# Nanobody design against a Pseudomonadota alpha/beta fold hydrolase

Target, an alpha/beta fold hydrolase (possibly one domain of it): MTRLALFDTSARPDTEEAARRRRGLMALTRTGQFRGVTPRLLPSLLHPDAVEGPLGHEVRAMADRVGREAFLRQQLAILQRPDSRPMLPEIRLPTLVAVGERDILTPPELAEEIAAGIPGARLERIAQSGHLPTMEQPAAAAALMRGWLAG

Starting nanobody, numbered sequentially along the chain: QVQLVESGGGSAQPGGSLRLSCAVSGSIFFDYVVGWFRQAPGKQRELVARINILYGYPNYADSVKGRFTISRDNGWNTVYLQSNSLKPEDSAVYYCNVLDPFGYYFGAYDYWGQGTQVTVSS

Backbone model:
Amino acid sequence: MTRLALFDTSARPDTEEAARRRRGLMALTRTGQFRGVTPRLLPSLLHPDAVEGPLGHEVRAMADRVGREAFLRQQLAILQRPDSRPMLPEIRLPTLVAVGERDILTPPELAEEIAAGIPGARLERIAQSGHLPTMEQPAAAAALMRGWLAG
Amino acid sequence: QVQLVESGGGSAQPGGSLRLSCAVSGSIFFDYVVGWFRQAPGKQRELVARINILYGYPNYADSVKGRFTISRDNGWNTVYLQSNSLKPEDSAVYYCNVLDPFGYYFGAYDYWGQGTQVTVSS
Repeated sequence: MTRLALFDTSARPDTEEAARRRRGLMALTRTGQFRGVTPRLLPSLLHPDAVEGPLGHEVRAMADRVGREAFLRQQLAILQRPDSRPMLPEIRLPTLVAVGERDILTPPELAEEIAAGIPGARLERIAQSGHLPTMEQPAAAAALMRGWLAG
Repeated sequence: QVQLVESGGGSAQPGGSLRLSCAVSGSIFFDYVVGWFRQAPGKQRELVARINILYGYPNYADSVKGRFTISRDNGWNTVYLQSNSLKPEDSAVYYCNVLDPFGYYFGAYDYWGQGTQVTVSS
């Protein structure tokens, strides 16, 4: 591994309160209350300009295909994430940290935290994007990755 | 049940200020998003500002950046929109909205207040 790229993420673990809520969500999901991603969640995932358009419809369709069991595995993985902040200064790889400018779930300030902790990390904000820049701004994300890999 | 009560609307002169408040009560998940939306007559409802309650970091619409500030109190029961340098174009009914990201898996957890009128004289 010669390079690292991090998109719309956090180095922080769940707080005790967040972990408790996540475990409760998982238990409720097992009882058959799972409904997938609803239209009302889209404003939290996507840039406002994308919510009502074809991308909003595609995100909902993708979540429906993922299903309950995959959702539960994803929540377990999040619940088990360690605090990575102490390890950031030890990363010596060339690192790109990218985030959608309008990401409200993992806001740009969390990307700033990661970039500040990794020596020499490059921070990029992707305009007109929320939590899913590879879907919302695929040309910009691809250009960023091509530039990153070439360097 | 989640209930939202907006307050702080009213009339202002151009260049003036208003502070809108949204009191949030009821059972909601701790990690949720509070937003302010507005709707002028004949226009669609539009996002003004959002804040993630857990992290406290906001997002703003371009039309209000630098003029409006969204914040929360320490108890996380009230969200404010400090609206400075008001323009006639800011006249609208302002609505508070709570979106519980974890709750979307259980149906509609998109909650709205009754709205508060802001009127900026021309």

All structures and binding outcomes here are computed, not measured.

Trial 1. The change is N52R, and the resulting binder is predicted to bind more tightly than the starting design. The start cannot be placed reliably on the target. Now R52, in CDR2, lies against target L105 and hydrogen-bonds to its backbone, so arginine's reach probably provides an anchor. The change is kept.

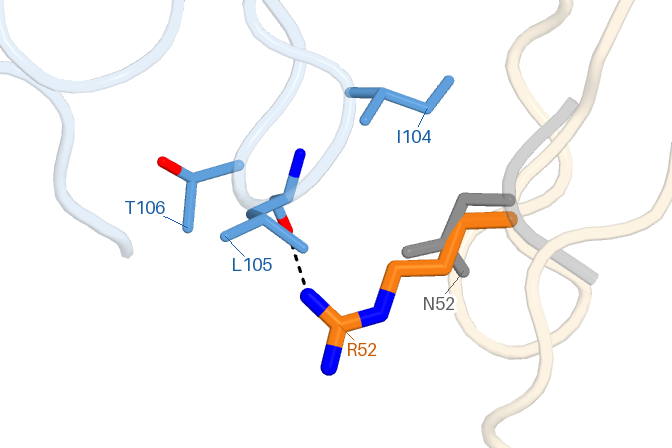
N52R near target I104, L105 and T106, with the old side chain gray, the new one orange and target residues blue. In every panel, a dashed line is a polar contact in that particular model; some don't hold up in repeat predictions, and the text doesn't count them.

Trial 2. With R52F/Y105H in place, the binder is predicted to fall far short of the best design so far. No dependable binding mode remains. Phenylalanine cannot donate the hydrogen bond R52 made, and histidine is a smaller, more polar substitute for the CDR3 tyrosine that rested on target L25 and F71. Either could be responsible, and both are dropped.

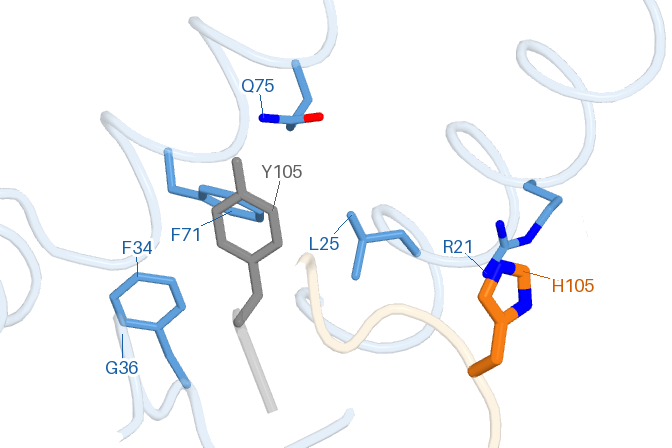
Y105H, overlaid on the earlier pose, near target L25, G36 and F71.

Trial 3. D31N/V33T/R50G/D100E vs. the best design so far: much weaker predicted binding. The model no longer settles on a placement. Binder D31 and D100 had both engaged target R21, D100 through a salt bridge. V33 and R50 had touched target I104, with R50 also bonding to the backbone of target P43. With both patches disturbed, no single change can be blamed, and none is kept.

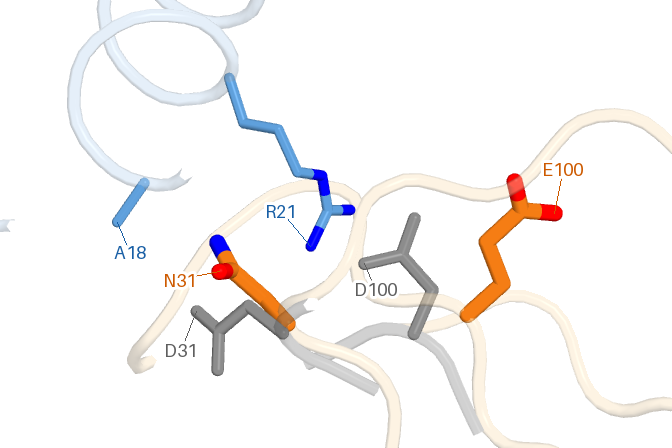
D31N and D100E, overlaid on the earlier pose, near target A18 and R21.

Trial 4. V33I/G56H is tested, giving a binder predicted to be tighter than the best design so far. I33, in CDR1, keeps valine's contact with target I104 and adds a carbon. G56 had no lasting partner, whereas H56 hydrogen-bonds to target E109 through both backbone and side chain. Its CDR2 neighbors Y55 and Y57 also engage that glutamate, which plausibly outweighs F106 leaving target T29. Both changes carry forward.

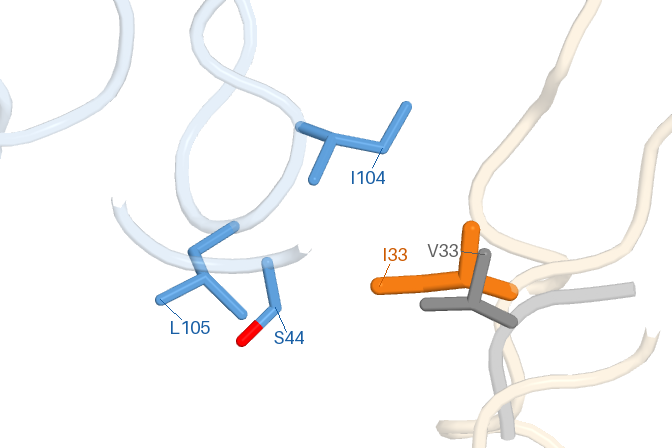
V33I near target S44, I104 and L105.

Trial 5. With F29M/R52Y/H56Y/Y109Q, the binder is expected to do far worse than the best design so far. Its placement becomes uncertain. The set replaces both R52 and H56, the CDR2 residues bonded to target L105 and E109, which is a likely cause. It also alters F29, which lay against target E17, and Y109, which grazed target R40. All four are discarded.

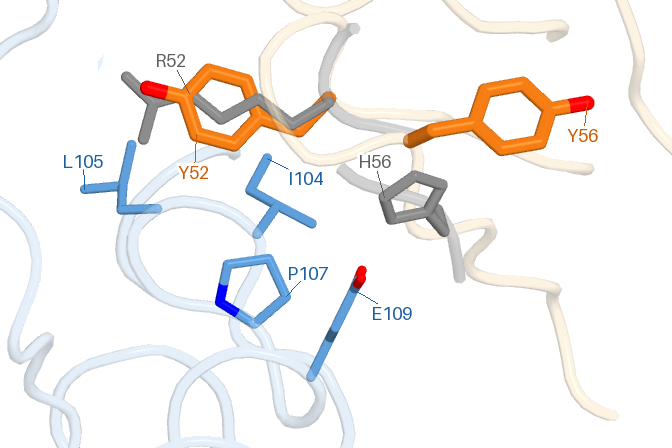
R52Y and H56Y near target L105, P107 and E109.

Trial 6. F102P/Y104H vs. the best design so far: far weaker in the prediction. No clear complex emerges. In CDR3, F102 had covered target R21 and R22, and Y104 had met target V37 and L41. Proline removes a flat ring and restricts the backbone, while histidine offers less hydrophobic surface. Neither is retained.

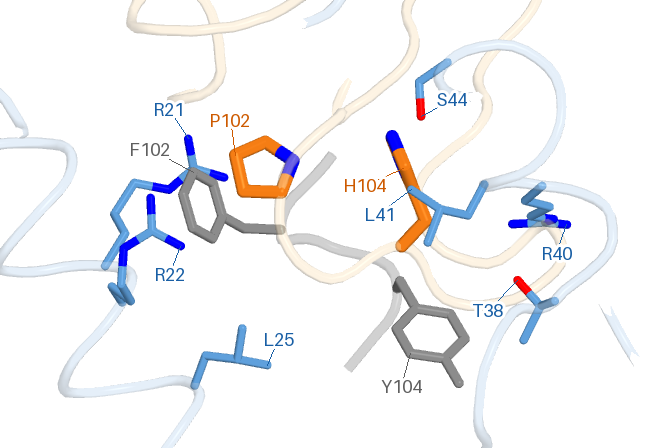
F102P and Y104H, overlaid on the earlier pose, near target R21, R22 and L41.

Trial 7. I28D is evaluated alone, and the binder is predicted to be much looser than the best design so far. I28, in CDR1, had no consistent contact. D28 forms a salt bridge with target R20 but sits near the negative target E17, and binder Y55, H56 and Y57 lose interactions with target E109. The new bridge seems not to repay those costs here, and the change is set aside.

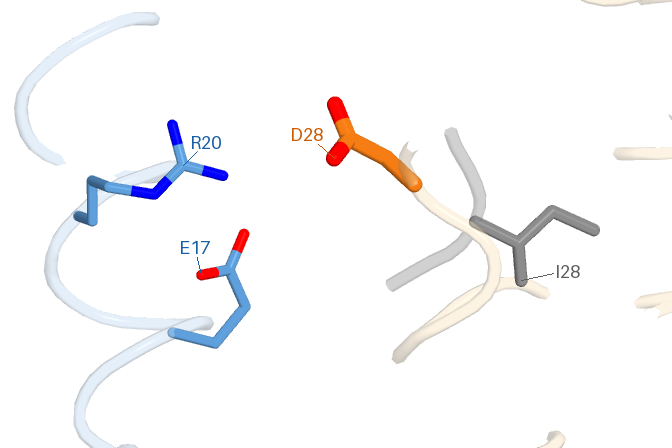
I28D near target E17 and R20, with the old binder overlaid on the new pose.

Trial 8. Carrying I33Q/L54V/F102M/Y105V, the binder is predicted to trail the best design so far by a wide margin. It cannot be positioned with confidence. A polar glutamine replaces the isoleucine against target I104, the residue touching target T15 shrinks, and CDR3 gives up two rings that met target R21, R22, L25 and F71. The effects cannot be separated, and the set is dropped.

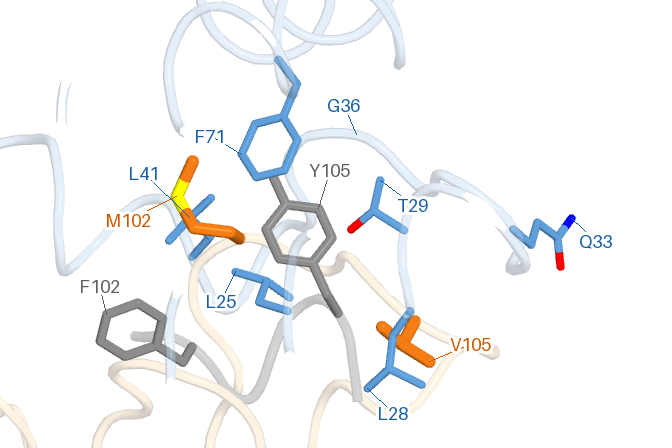
F102M and Y105V near target L25, L28 and F71.

Trial 9. F29Y/I51A/Y57W/Y104L vs. the best design so far: weaker predicted binding. Y29 adds a contact with target R21, and A51 grazes target I104 as isoleucine did. W57 spreads over target P107, E109 and L110, but the backbone bonds from binder positions 56 and 57 to that glutamate disappear. L104 keeps target L41 and loses target V37. The added surface apparently does not offset the losses, and none is kept.

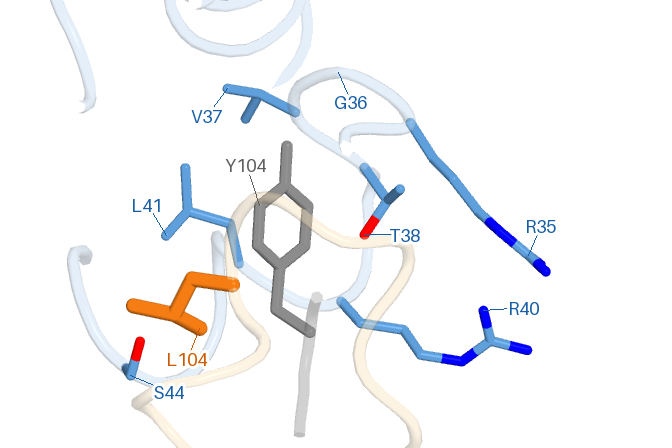
Y104L near target V37, R40 and L41.

Trial 10. D31G/I33V is tested, and the resulting binder is predicted to be far looser than the best design so far. The docking becomes unreliable. D31 had only brushed target A18 and R21, and valine at 33 had met target I104 in an earlier design, so the contacts explain little. Glycine may loosen CDR1. Both changes are discarded.

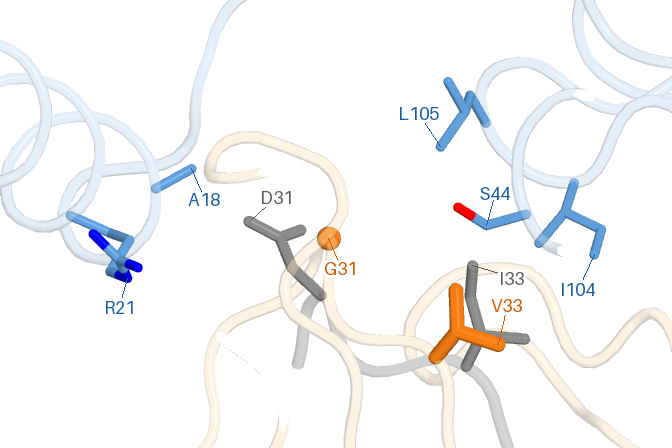
D31G and I33V near target A18, R21 and I104.

Trial 11. With I33L alone, the binder is expected to underperform the best design so far severely. The model finds no convincing arrangement. Leucine matches isoleucine in size and hydrophobicity but branches farther from the backbone, which suggests that shape matters beside target I104. I33 stays.

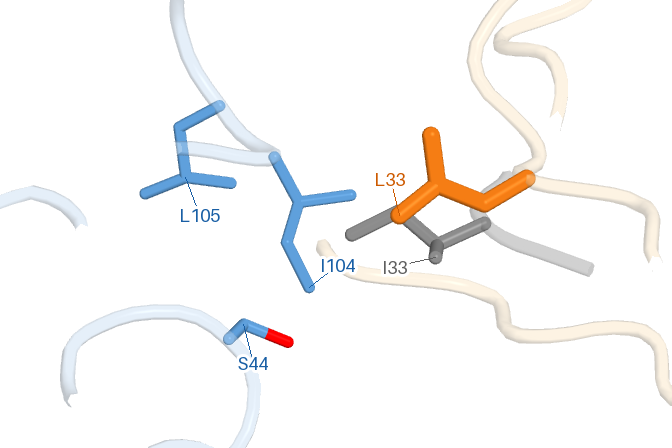
I33L near target S44, I104 and L105.

Trial 12. Y57S/L99K vs. the best design so far: much weaker as modelled. The binding mode is no longer well defined. Serine removes the ring that lay against target E109, and lysine puts a charge where CDR3's L99 fitted against target S44. Either might disrupt the interface, and neither is kept.

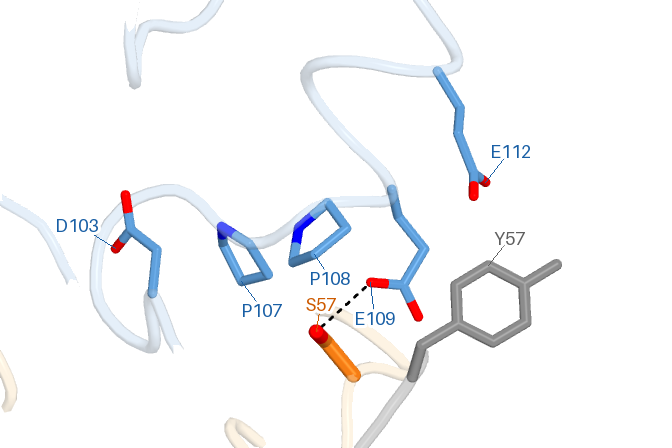
Y57S near target P107, P108 and E109.

Trial 13. The changes are I28D/F30E/F102Y/Y105E, and the binder is predicted to be tighter than the best design so far. Y102 keeps the ring against target R21 and R22, reaches target A18 and adds a hydrogen bond to target R22. D28 forms a salt bridge with target R21, although both it and E30 lie near the negative target E17. E105 gives up target L25 and F71 and only skims target L28, while binder Y104 picks up target L25. I28D scored poorly alone, so its effect seems to depend on context. All four carry forward, with no way to divide the credit.

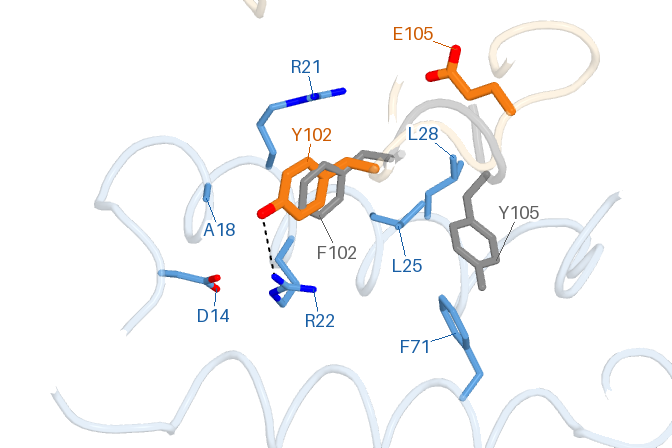
F102Y and Y105E near target R21, R22, L25 and L28.

Trial 14. With I33T/Y102R in place, the binder is predicted to lag far behind the best design so far. No trustworthy placement is found. Threonine brings a hydroxyl to the hydrophobic contact with target I104, and arginine puts a positive charge beside target R21 and R22, where repulsion is likely. Both are dropped.

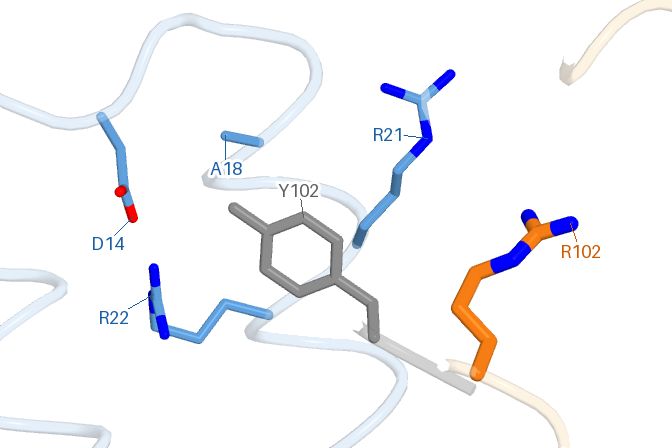
Y102R near target A18, R21 and R22.

Trial 15. Y55L/F106L vs. the best design so far: far weaker computed binding. The binder's position is left unresolved. Y55 had spanned target P107, E109 and L110, and F106, in CDR3, had leaned on target R35. Leucine may be too small to stand in for one or both rings, and the pair is discarded.

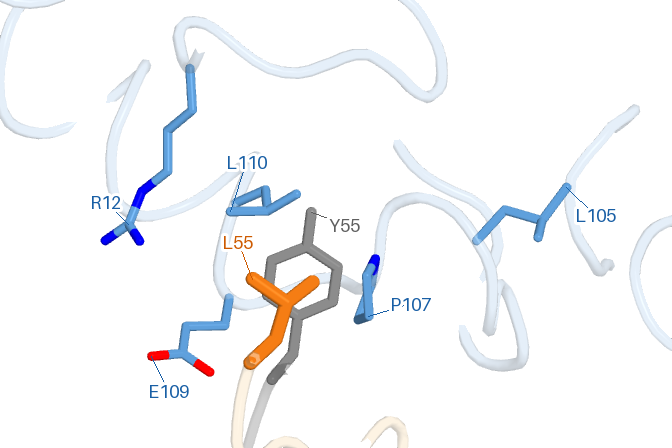
Y55L near target P107, E109 and L110.

Trial 16. L54G is evaluated, and the binder is predicted to be about as tight as the best design so far. Position 54, in CDR2, loses a marginal contact with target T15. Meanwhile R52 meets target I104, and binder D110 forms a salt bridge with target R40. The leucine appears dispensable, but without a gain the change is not adopted.

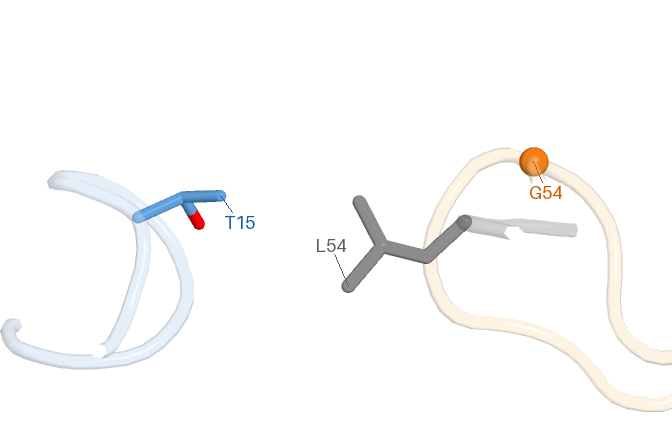
L54G near target T15.

Trial 17. With Y55I/N59D, the binder is expected to fall well below the best design so far. D59 adds a salt bridge to asparagine's contact with target R102, and R52 and A108 gain contacts too. However, I55 retains only target P107 and L110, and H56 and Y57 lose their backbone bonds to target E109. As in trial 7, a new salt bridge seems not to make up for a looser hold on that glutamate. Neither change is kept.

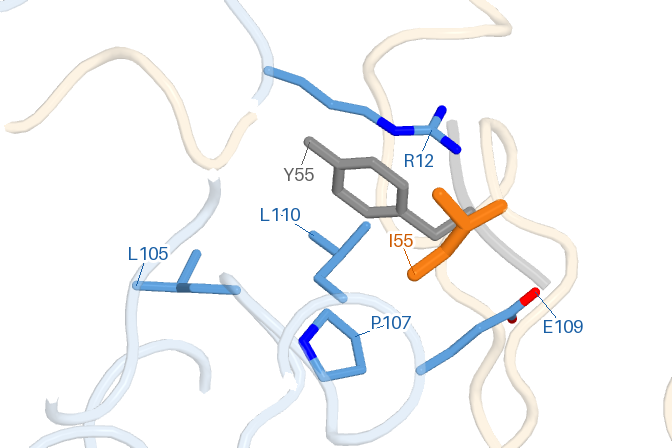
Y55I near target P107, E109 and L110.

Trial 18. G107V/A108G vs. the best design so far: stronger predicted binding. Neither new CDR3 residue touches the target consistently, and G107's faint contact with target R40 goes, while binder Y109 gains target P39. Moving the flexible glycine along by one may reshape the loop, but the contacts do not settle the cause. Both are kept.

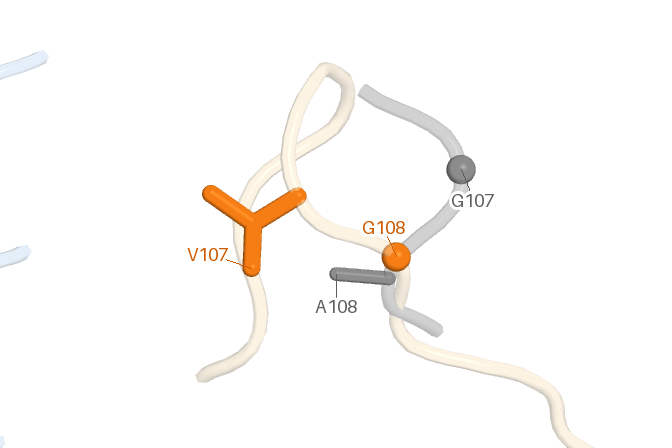
G107V and A108G, with the old binder overlaid on the new pose and no target residue near enough to draw.

The best design overall carries I28D/F30E/V33I/N52R/G56H/F102Y/Y105E/G107V/A108G. It is predicted to bind far better than the start, with moderate confidence in the modelled interface.

Final sequence: QVQLVESGGGSAQPGGSLRLSCAVSGSDFEDYIVGWFRQAPGKQRELVARIRILYHYPNYADSVKGRFTISRDNGWNTVYLQSNSLKPEDSAVYYCNVLDPYGYEFVGYDYWGQGTQVTVSS

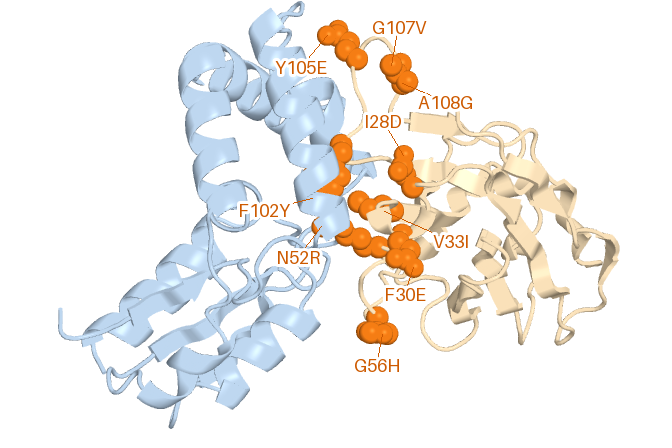
The final complex, with the target pale blue, the binder pale orange and side chains that differ from the start as orange spheres.

The predictions favor a binder that holds both the target's I104–L110 stretch and its arginine-rich helix. For the first, they favor isoleucine at binder position 33 against target I104 and arginine at 52 bonded to the backbone of target L105. Binder Y55, H56 and Y57 supply rings and hydrogen bonds around target E109, and every weaker variant that could still be placed lost backbone bonds there.

On the helix, the favored design sets binder D28, D31 and D100 against target R21, an aromatic ring at binder 102 across target R21 and R22, and binder Y104 against target L25 and L28. Binder E105 pairs with target R35, and framework D62 and K65 pair with target R102 and E101, though none of these pairings was tested alone. Binder position 54 appears to need no side chain.

The predictions argue against even a leucine at binder 33, and against adding salt bridges at the expense of the hold on target E109. Less certainly, since these came in groups, they disfavor polar residues at binder 33, aromatics at 52, aliphatic residues at 55, and proline or a positive charge at 102.